# Designing a nanobody against an Asgard Ssb-like protein

The target is the single-stranded DNA binding protein Ssb-like OB fold domain-containing protein from the Asgard group.

Target sequence: MKIIDLKADMRNVDVRFRVIEKGEIRVIESRDGKELNLAEVEVGDGTGRIFLTLWDQSIELLENEDLGEVKNGFIKVVRNELRLNIGKYGELSKLEEDEDIPPSGKIPNNFPKPPEDYRPPFNKKQRKRY

Starting nanobody: EVQLLESGGGLVQPGGSLRLSCAASGRTANIVYTGWFRQAPGKGREFVATILVVTETTYYGDSVKGRFTISRDNSKNTAYLQMNSLRAEDTAVYYCAAHKSYTLEPPDESRYKYWGQGTQVTVSS

Structure prediction before any mutation:
Amino acid sequence: MKIIDLKADMRNVDVRFRVIEKGEIRVIESRDGKELNLAEVEVGDGTGRIFLTLWDQSIELLENEDLGEVKNGFIKVVRNELRLNIGKYGELSKLEEDEDIPPSGKIPNNFPKPPEDYRPPFNKKQRKRY
Amino acid sequence: EVQLLESGGGLVQPGGSLRLSCAASGRTANIVYTGWFRQAPGKGREFVATILVVTETTYYGDSVKGRFTISRDNSKNTAYLQMNSLRAEDTAVYYCAAHKSYTLEPPDESRYKYWGQGTQVTVSS
Repeated sequence: MKIIDLKADMRNVDVRFRVIEKGEIRVIESRDGKELNLAEVEVGDGTGRIFLTLWDQSIELLENEDLGEVKNGFIKVVRNELRLNIGKYGELSKLEEDEDIPPSGKIPNNFPKPPEDYRPPFNKKQRKRY
Repeated sequence: EVQLLESGGGLVQPGGSLRLSCAASGRTANIVYTGWFRQAPGKGREFVATILVVTETTYYGDSVKGRFTISRDNSKNTAYLQMNSLRAEDTAVYYCAAHKSYTLEPPDESRYKYWGQGTQVTVSS
């Protein structure tokens, strides 16, 4: 599916993209005291841009201008912005080529947005289980 | 598009050591996991070890942990399995396998798309 068509709380998301800019790695402490590495990665296709949230080892898979693909990912709303996530059951891969994805300089600066009246789900969806 | 070639199998006495190699060729740039599985006669294929290429993070099956070590030479696109303290139950055909997707947990056998033809390891008892 295309990045501009992504919507709040979507599951089973399959997208291909180019990495525009890999953000700085931040260290986050989980509730049980473990350190987790986080990076927000700006990615895009011919239709628009979204931030991809990467954790730990997955951060190292892609560099700026790489082509990538998320399969079976999901969309989370964070501070009124859409975030693409891999999750427990999703996959991230590096692609060698994709004719439909332009270089980062030609990717539209157009982010899909949550509805103006967005509310988190009543019983917040859990991340995919083991 | 990816070819895997195992080498280093053979006959060894209990307590001995062997080093297996898995050379990858073809479109190797996007390999994410390279690993080893084994199949003893009359049994299903068993996970042995895998390595996440980009970080060199390693994972082992319970039956080999502490005795086997997986490693990688990135310049040669080659993974190695150092097998120490070999036992009769380690007798099997050892297969190299590769997978091109990152997952939170190492992929199970069904996810590996590329496989070598196998190399025989025999531990005489």

All structures and outcomes here are computed predictions about the binding interface, not measurements.

## Step 1

In the starting nanobody, our first reference, Leu104 rests against target Lys88. Is swapping Leu104 to His beneficial, detrimental or neutral?

Neutral, in the prediction, so leucine stays. Histidine keeps the Lys88 contact, which suggests that it does not specifically require leucine.

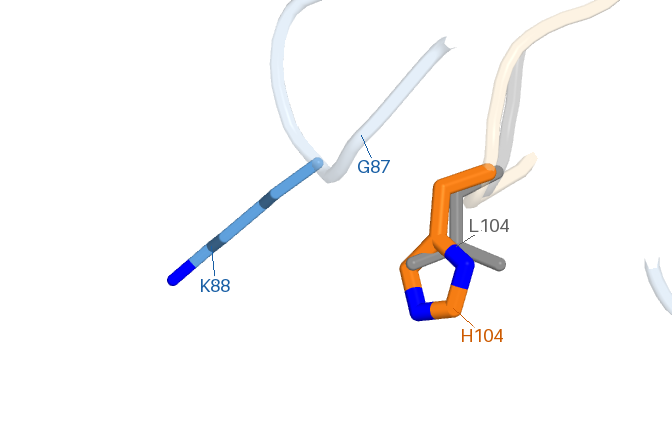
Leu104 to His near target Gly87 and Lys88, with the old side chain gray, the new one orange and target residues blue. Dashes in these pictures mark polar contacts in a single prediction; some don't hold up in repeat predictions, and the text doesn't count them.

## Step 2

Binder Asn30 touches target Lys94 and hydrogen-bonds to its backbone. Does Asn30 to Gln strengthen binding?

No; predicted binding matches the reference, which stands. The longer amide preserves the bond, perhaps explaining the tie, while its packing shifts to target Glu96. Binder Ser101 gains a hydrogen bond to target Ser93.

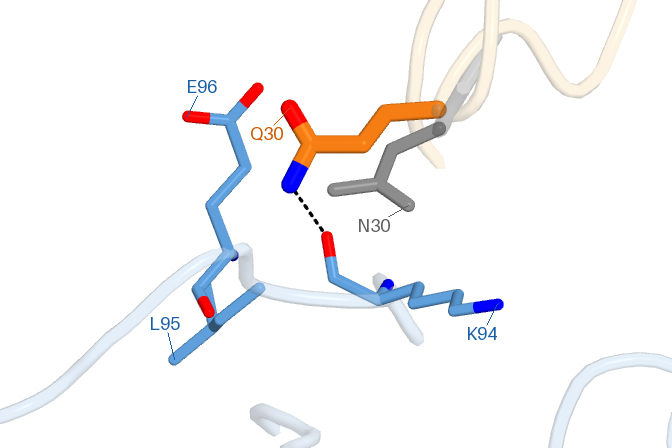
Asn30 to Gln beside target Lys94, Leu95 and Glu96.

## Step 3

Binder Val54, in CDR2, lies against Glu60 on a target helix. Does binding survive Val54 to Lys intact?

No, it is predicted to weaken, and valine stays. Lysine touches Glu60 but forms no salt bridge, so its flexibility may be a cost without compensation.

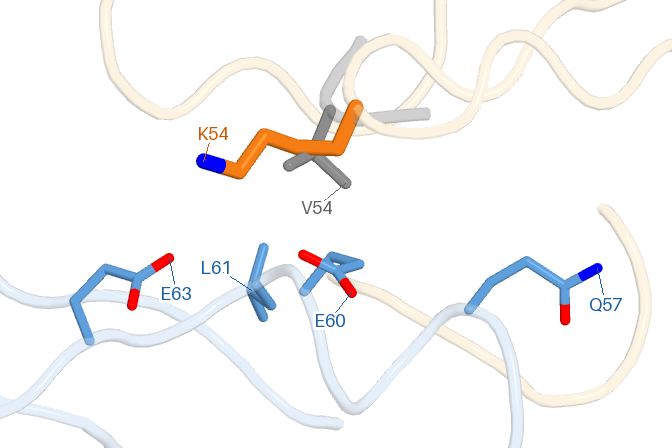
Val54 to Lys near target Gln57, Glu60, Leu61 and Glu63.

## Step 4

Binder Asn30 bonds to target Lys94, Val32 meets target Leu61, and Tyr59 has no lasting contact. How would you classify Asn30 to Tyr, Val32 to Thr and Tyr59 to Phe together?

Strongly detrimental in the prediction, so all are discarded. The nanobody cannot be placed reliably. Polar threonine may suit Leu61 poorly, but no single swap can be blamed.

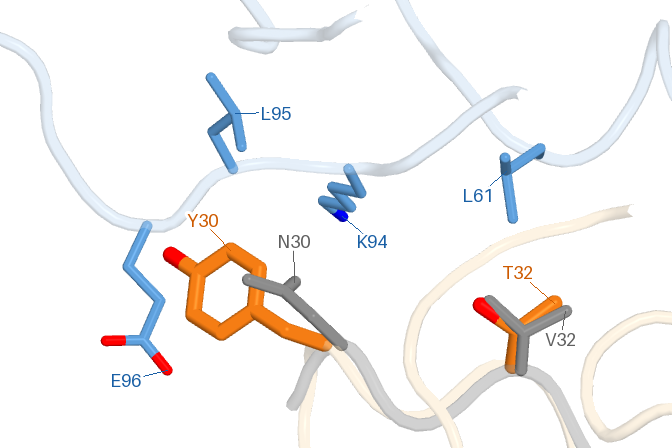
Asn30 to Tyr and Val32 to Thr near target Leu61, Lys94 and Glu96.

## Step 5

Binder Tyr102, in CDR3, nestles against target Gln57, Ser58 and Leu92, sharing a backbone hydrogen bond with Leu92. Does Tyr102 to Thr give stronger binding?

No, predicted binding weakens greatly, and tyrosine stays. No dependable pose emerges. Threonine could still offer the backbone bond, so losing the broad aromatic ring is the likely problem.

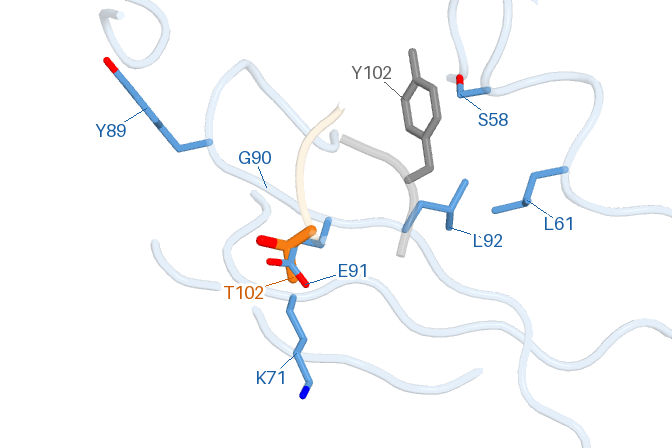
Tyr102 to Thr, overlaid on the earlier pose, near target Ser58, Leu61 and Leu92.

## Step 6

Binder Leu104 leans on target Lys88. Does binding survive Leu104 to Phe intact?

Yes, it is predicted to be about the same, and the reference holds. The ring also meets Lys88, so extra hydrophobic bulk seems to add little.

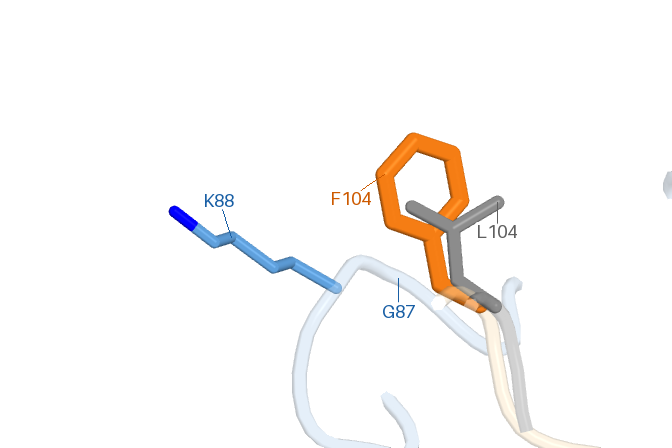
Leu104 to Phe beside target Gly87 and Lys88.

## Step 7

Binder Pro107, in CDR3, has no consistent target contact. Is Pro107 to Gly beneficial, detrimental or neutral?

Beneficial, as modelled, and this becomes the reference. Glycine also lacks a steady contact, but binder Leu104 now reaches target Gly87 and Tyr130, while binder Arg27 loses its salt bridge to target Glu96. Removing proline's rigid ring may let the loop settle more comfortably.

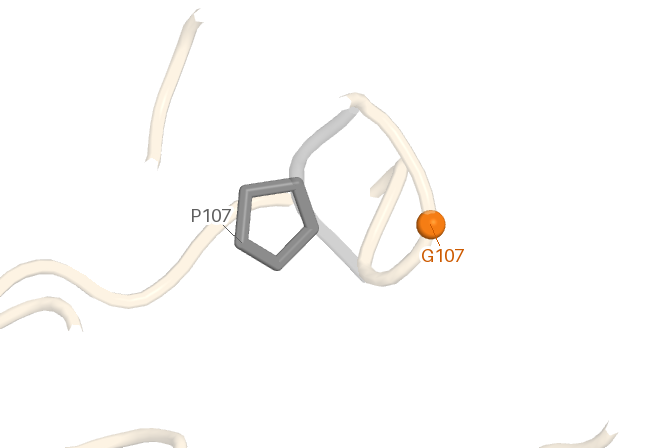
Pro107 to Gly, with the old binder overlaid on the new pose and no target residue close enough to draw.

## Step 8

Binder Leu52 touches target Gln57, Thr55 touches target Gln57 and Glu60, and Leu104 touches target Gly87, Lys88 and Tyr130. Do Leu52 to His, Thr55 to Ser and Leu104 to Asp together strengthen binding?

No, predicted binding falls sharply, and none is kept. The pose becomes uncertain. Disturbing packing in two loops at once may be responsible, though the swaps cannot be separated.

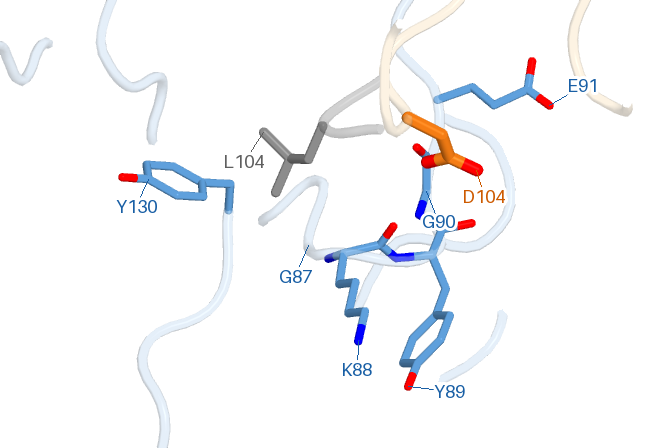
Leu104 to Asp, overlaid on the earlier pose, near target Gly87, Lys88, Glu91 and Tyr130.

## Step 9

Binder Ala29 grazes target Glu96, Thr57 meets target Gln57, and Tyr102 holds target Gln57, Ser58 and Leu92. Does binding survive Ala29 to Arg, Thr57 to Tyr and Tyr102 to Lys intact?

No, it is predicted to be far weaker, so the reference stands. No convincing pose remains. Given step 5, losing Tyr102 could suffice, although the other swaps may contribute.

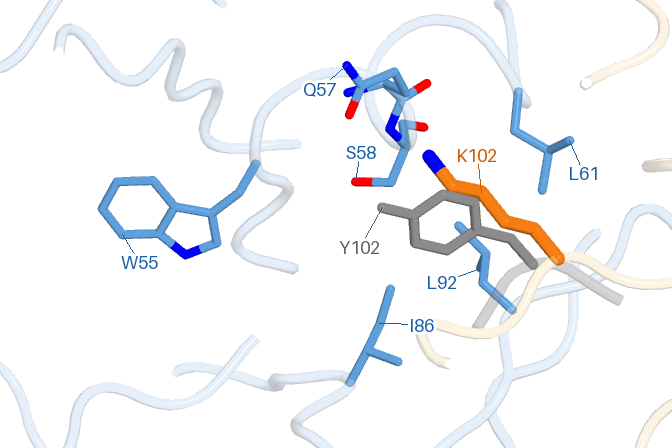
Tyr102 to Lys, overlaid on the earlier pose, near target Trp55, Gln57, Ser58 and Leu92.

## Step 10

Binder Leu104 sits against target Gly87, Lys88 and Tyr130. Does Leu104 to Asn help, hurt or make little difference?

It makes little predicted difference and is not adopted. Asparagine gives up the packing for a hydrogen bond to the Gly87 backbone, apparently an even trade.

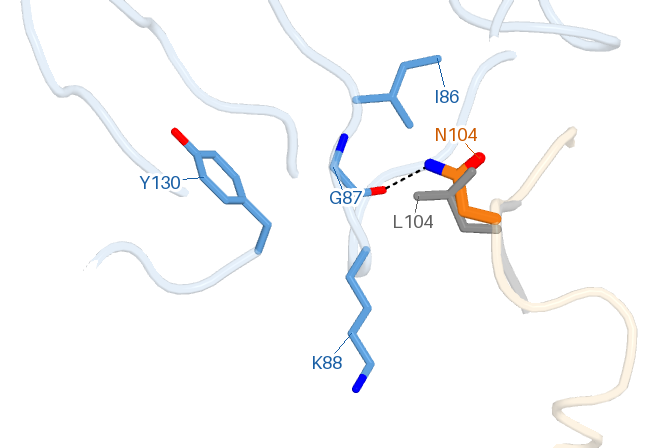
Leu104 to Asn near target Ile86, Gly87, Lys88 and Tyr130.

## Step 11

Binder Ser101 touches and hydrogen-bonds to Glu91 on a target strand. Does Ser101 to Ala give stronger binding than the reference?

Yes, stronger binding is predicted, and the swap is kept. Alanine still touches Glu91, binder His99 now hydrogen-bonds to it, and binder Arg27 regains its salt bridge with target Glu96. A compact fit may matter more here than the hydroxyl.

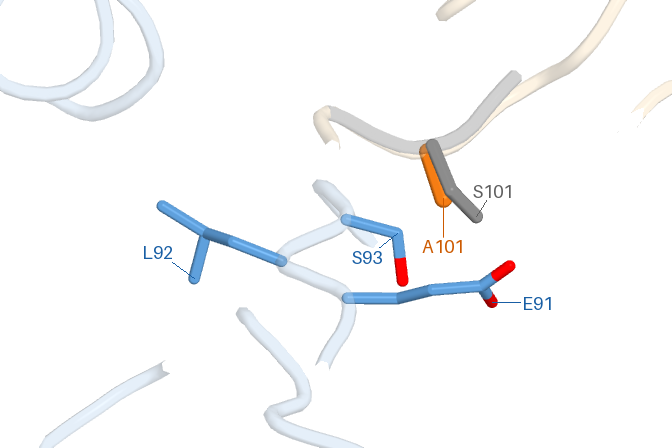
Ser101 to Ala beside target Glu91, Leu92 and Ser93.

## Step 12

Binder His99 hydrogen-bonds to target Glu91. Does binding survive His99 to Pro intact?

No, modelled binding drops steeply, and the swap is rejected. The complex has no reliable arrangement. Beyond removing that bond, proline restricts the backbone and may distort the base of CDR3.

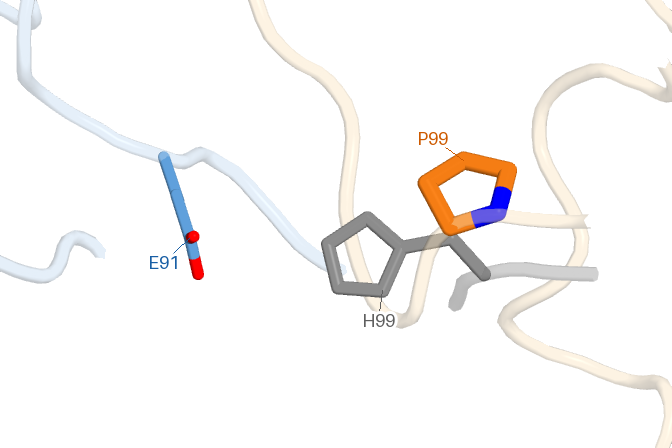
His99 to Pro near target Glu91.

## Step 13

Binder Lys100 only brushes target Ser93. Is Lys100 to Gln beneficial, detrimental or neutral?

Detrimental, by prediction, so lysine stays. Glutamine still brushes Ser93, but binder Asn30 loses its packing against target Lys94, and binder His99 its bond to target Glu91. Lysine may help position the loops indirectly.

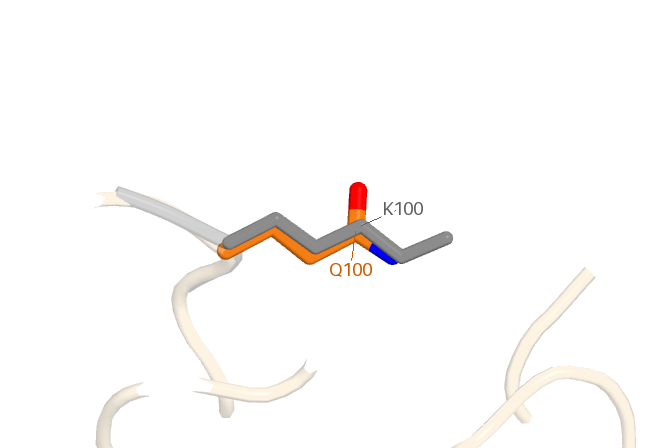
Lys100 to Gln, with no target residue close enough to draw.

## Step 14

Binder Lys100 again starts with just its faint contact to target Ser93. Does reversing the charge, Lys100 to Glu, strengthen binding?

No, predicted binding weakens, leaving the reference unchanged. The faint contact persists, and binder Thr57 and Arg111 gain packing against target Gln57 and Glu91, respectively. However, binder Asn30 lets go of target Lys94 and binder His99 loses its bond, again suggesting a supporting role for lysine.

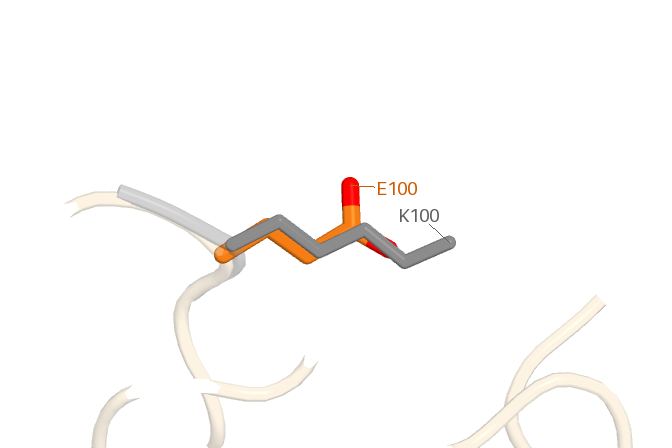
Lys100 to Glu, with no target residue within drawing range.

## Step 15

Binder Asn30 and His99 hydrogen-bond to target Lys94 and Glu91, respectively, while Leu104 touches target Lys88 and Tyr130. Does binding survive Asn30 to Leu, His99 to Thr and Leu104 to Asn intact?

Yes, and it is predicted to improve, so all three enter the reference. Leu30 lies against target Lys94 and Glu96, and Asn104 bonds to the target's Gly87 backbone. Thr99 has no steady contact, and binder Thr103 leaves Glu91.

Asn104 alone was neutral in an earlier reference, so the gain may come from the other swaps or the combination. The His99 bond appears dispensable here, which points to proline itself in step 12.

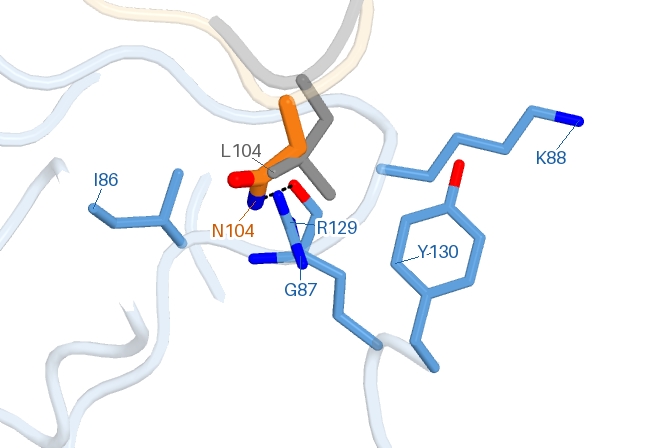
Leu104 to Asn near target Gly87, Lys88, Arg129 and Tyr130.

## Step 16

Binder Ala101 rests on target Glu91. Is Ala101 to Gln beneficial, detrimental or neutral?

Severely detrimental in the prediction, so alanine stays. Glutamine touches Glu91 and adds a hydrogen bond to it, so the contacts alone do not explain the loss. With alanine ahead of both serine and glutamine, space may be tight.

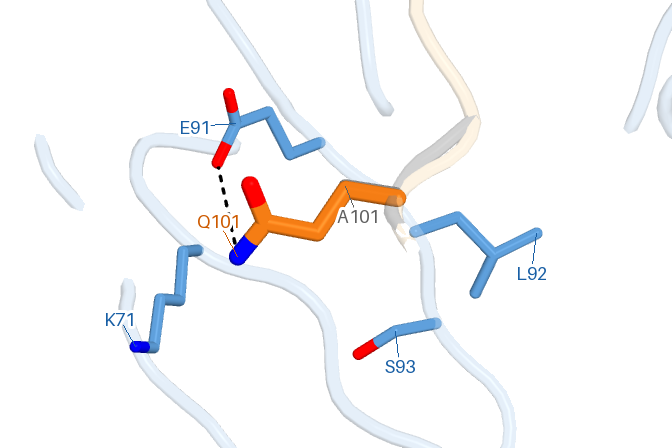
Ala101 to Gln near target Lys71, Glu91, Leu92 and Ser93.

## What this target wants

The best design comes from step 15 and carries Asn30 to Leu, His99 to Thr, Ser101 to Ala, Leu104 to Asn and Pro107 to Gly. Its predicted binding is far better than the start's, with a confidently modelled interface.

Final nanobody: EVQLLESGGGLVQPGGSLRLSCAASGRTALIVYTGWFRQAPGKGREFVATILVVTETTYYGDSVKGRFTISRDNSKNTAYLQMNSLRAEDTAVYYCAATKAYTNEPGDESRYKYWGQGTQVTVSS

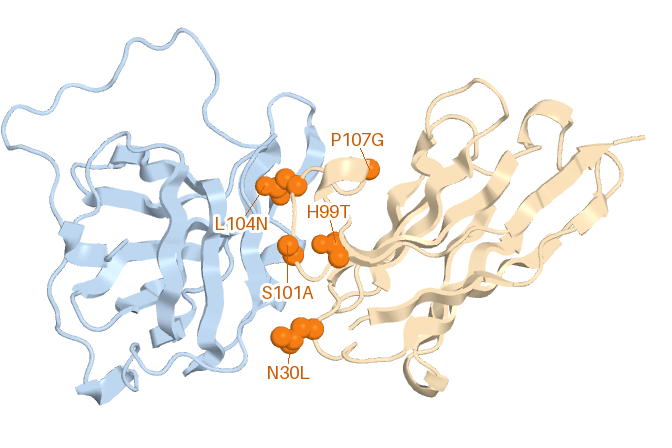
The final complex, with the target pale blue, the binder pale orange and changed side chains as orange spheres.

The predictions favor a CDR3 built around Tyr102, with its ring against target Gln57, Ser58 and Leu92. They prefer lysine at binder position 100, a small alanine at 101 and a flexible glycine at 107, while binder Arg111 forms a salt bridge with target Glu91. Position 104 accepts leucine, histidine, phenylalanine or asparagine.

In the favored CDR1, Arg27 pairs with target Glu96, nonpolar Leu30 lies along target Lys94 and Glu96, and Val32 meets target Leu61. Binder Leu52, Val54 and Thr55 cover the target helix at Gln57 and Glu60, although most of these residues are not tested individually.

The predictions argue against replacing Tyr102 with a nonaromatic residue, removing the positive charge at 100, or introducing lysine at 54, proline at 99 or glutamine at 101. An extra hydrogen bond or a nearby opposite charge does not by itself improve predicted binding.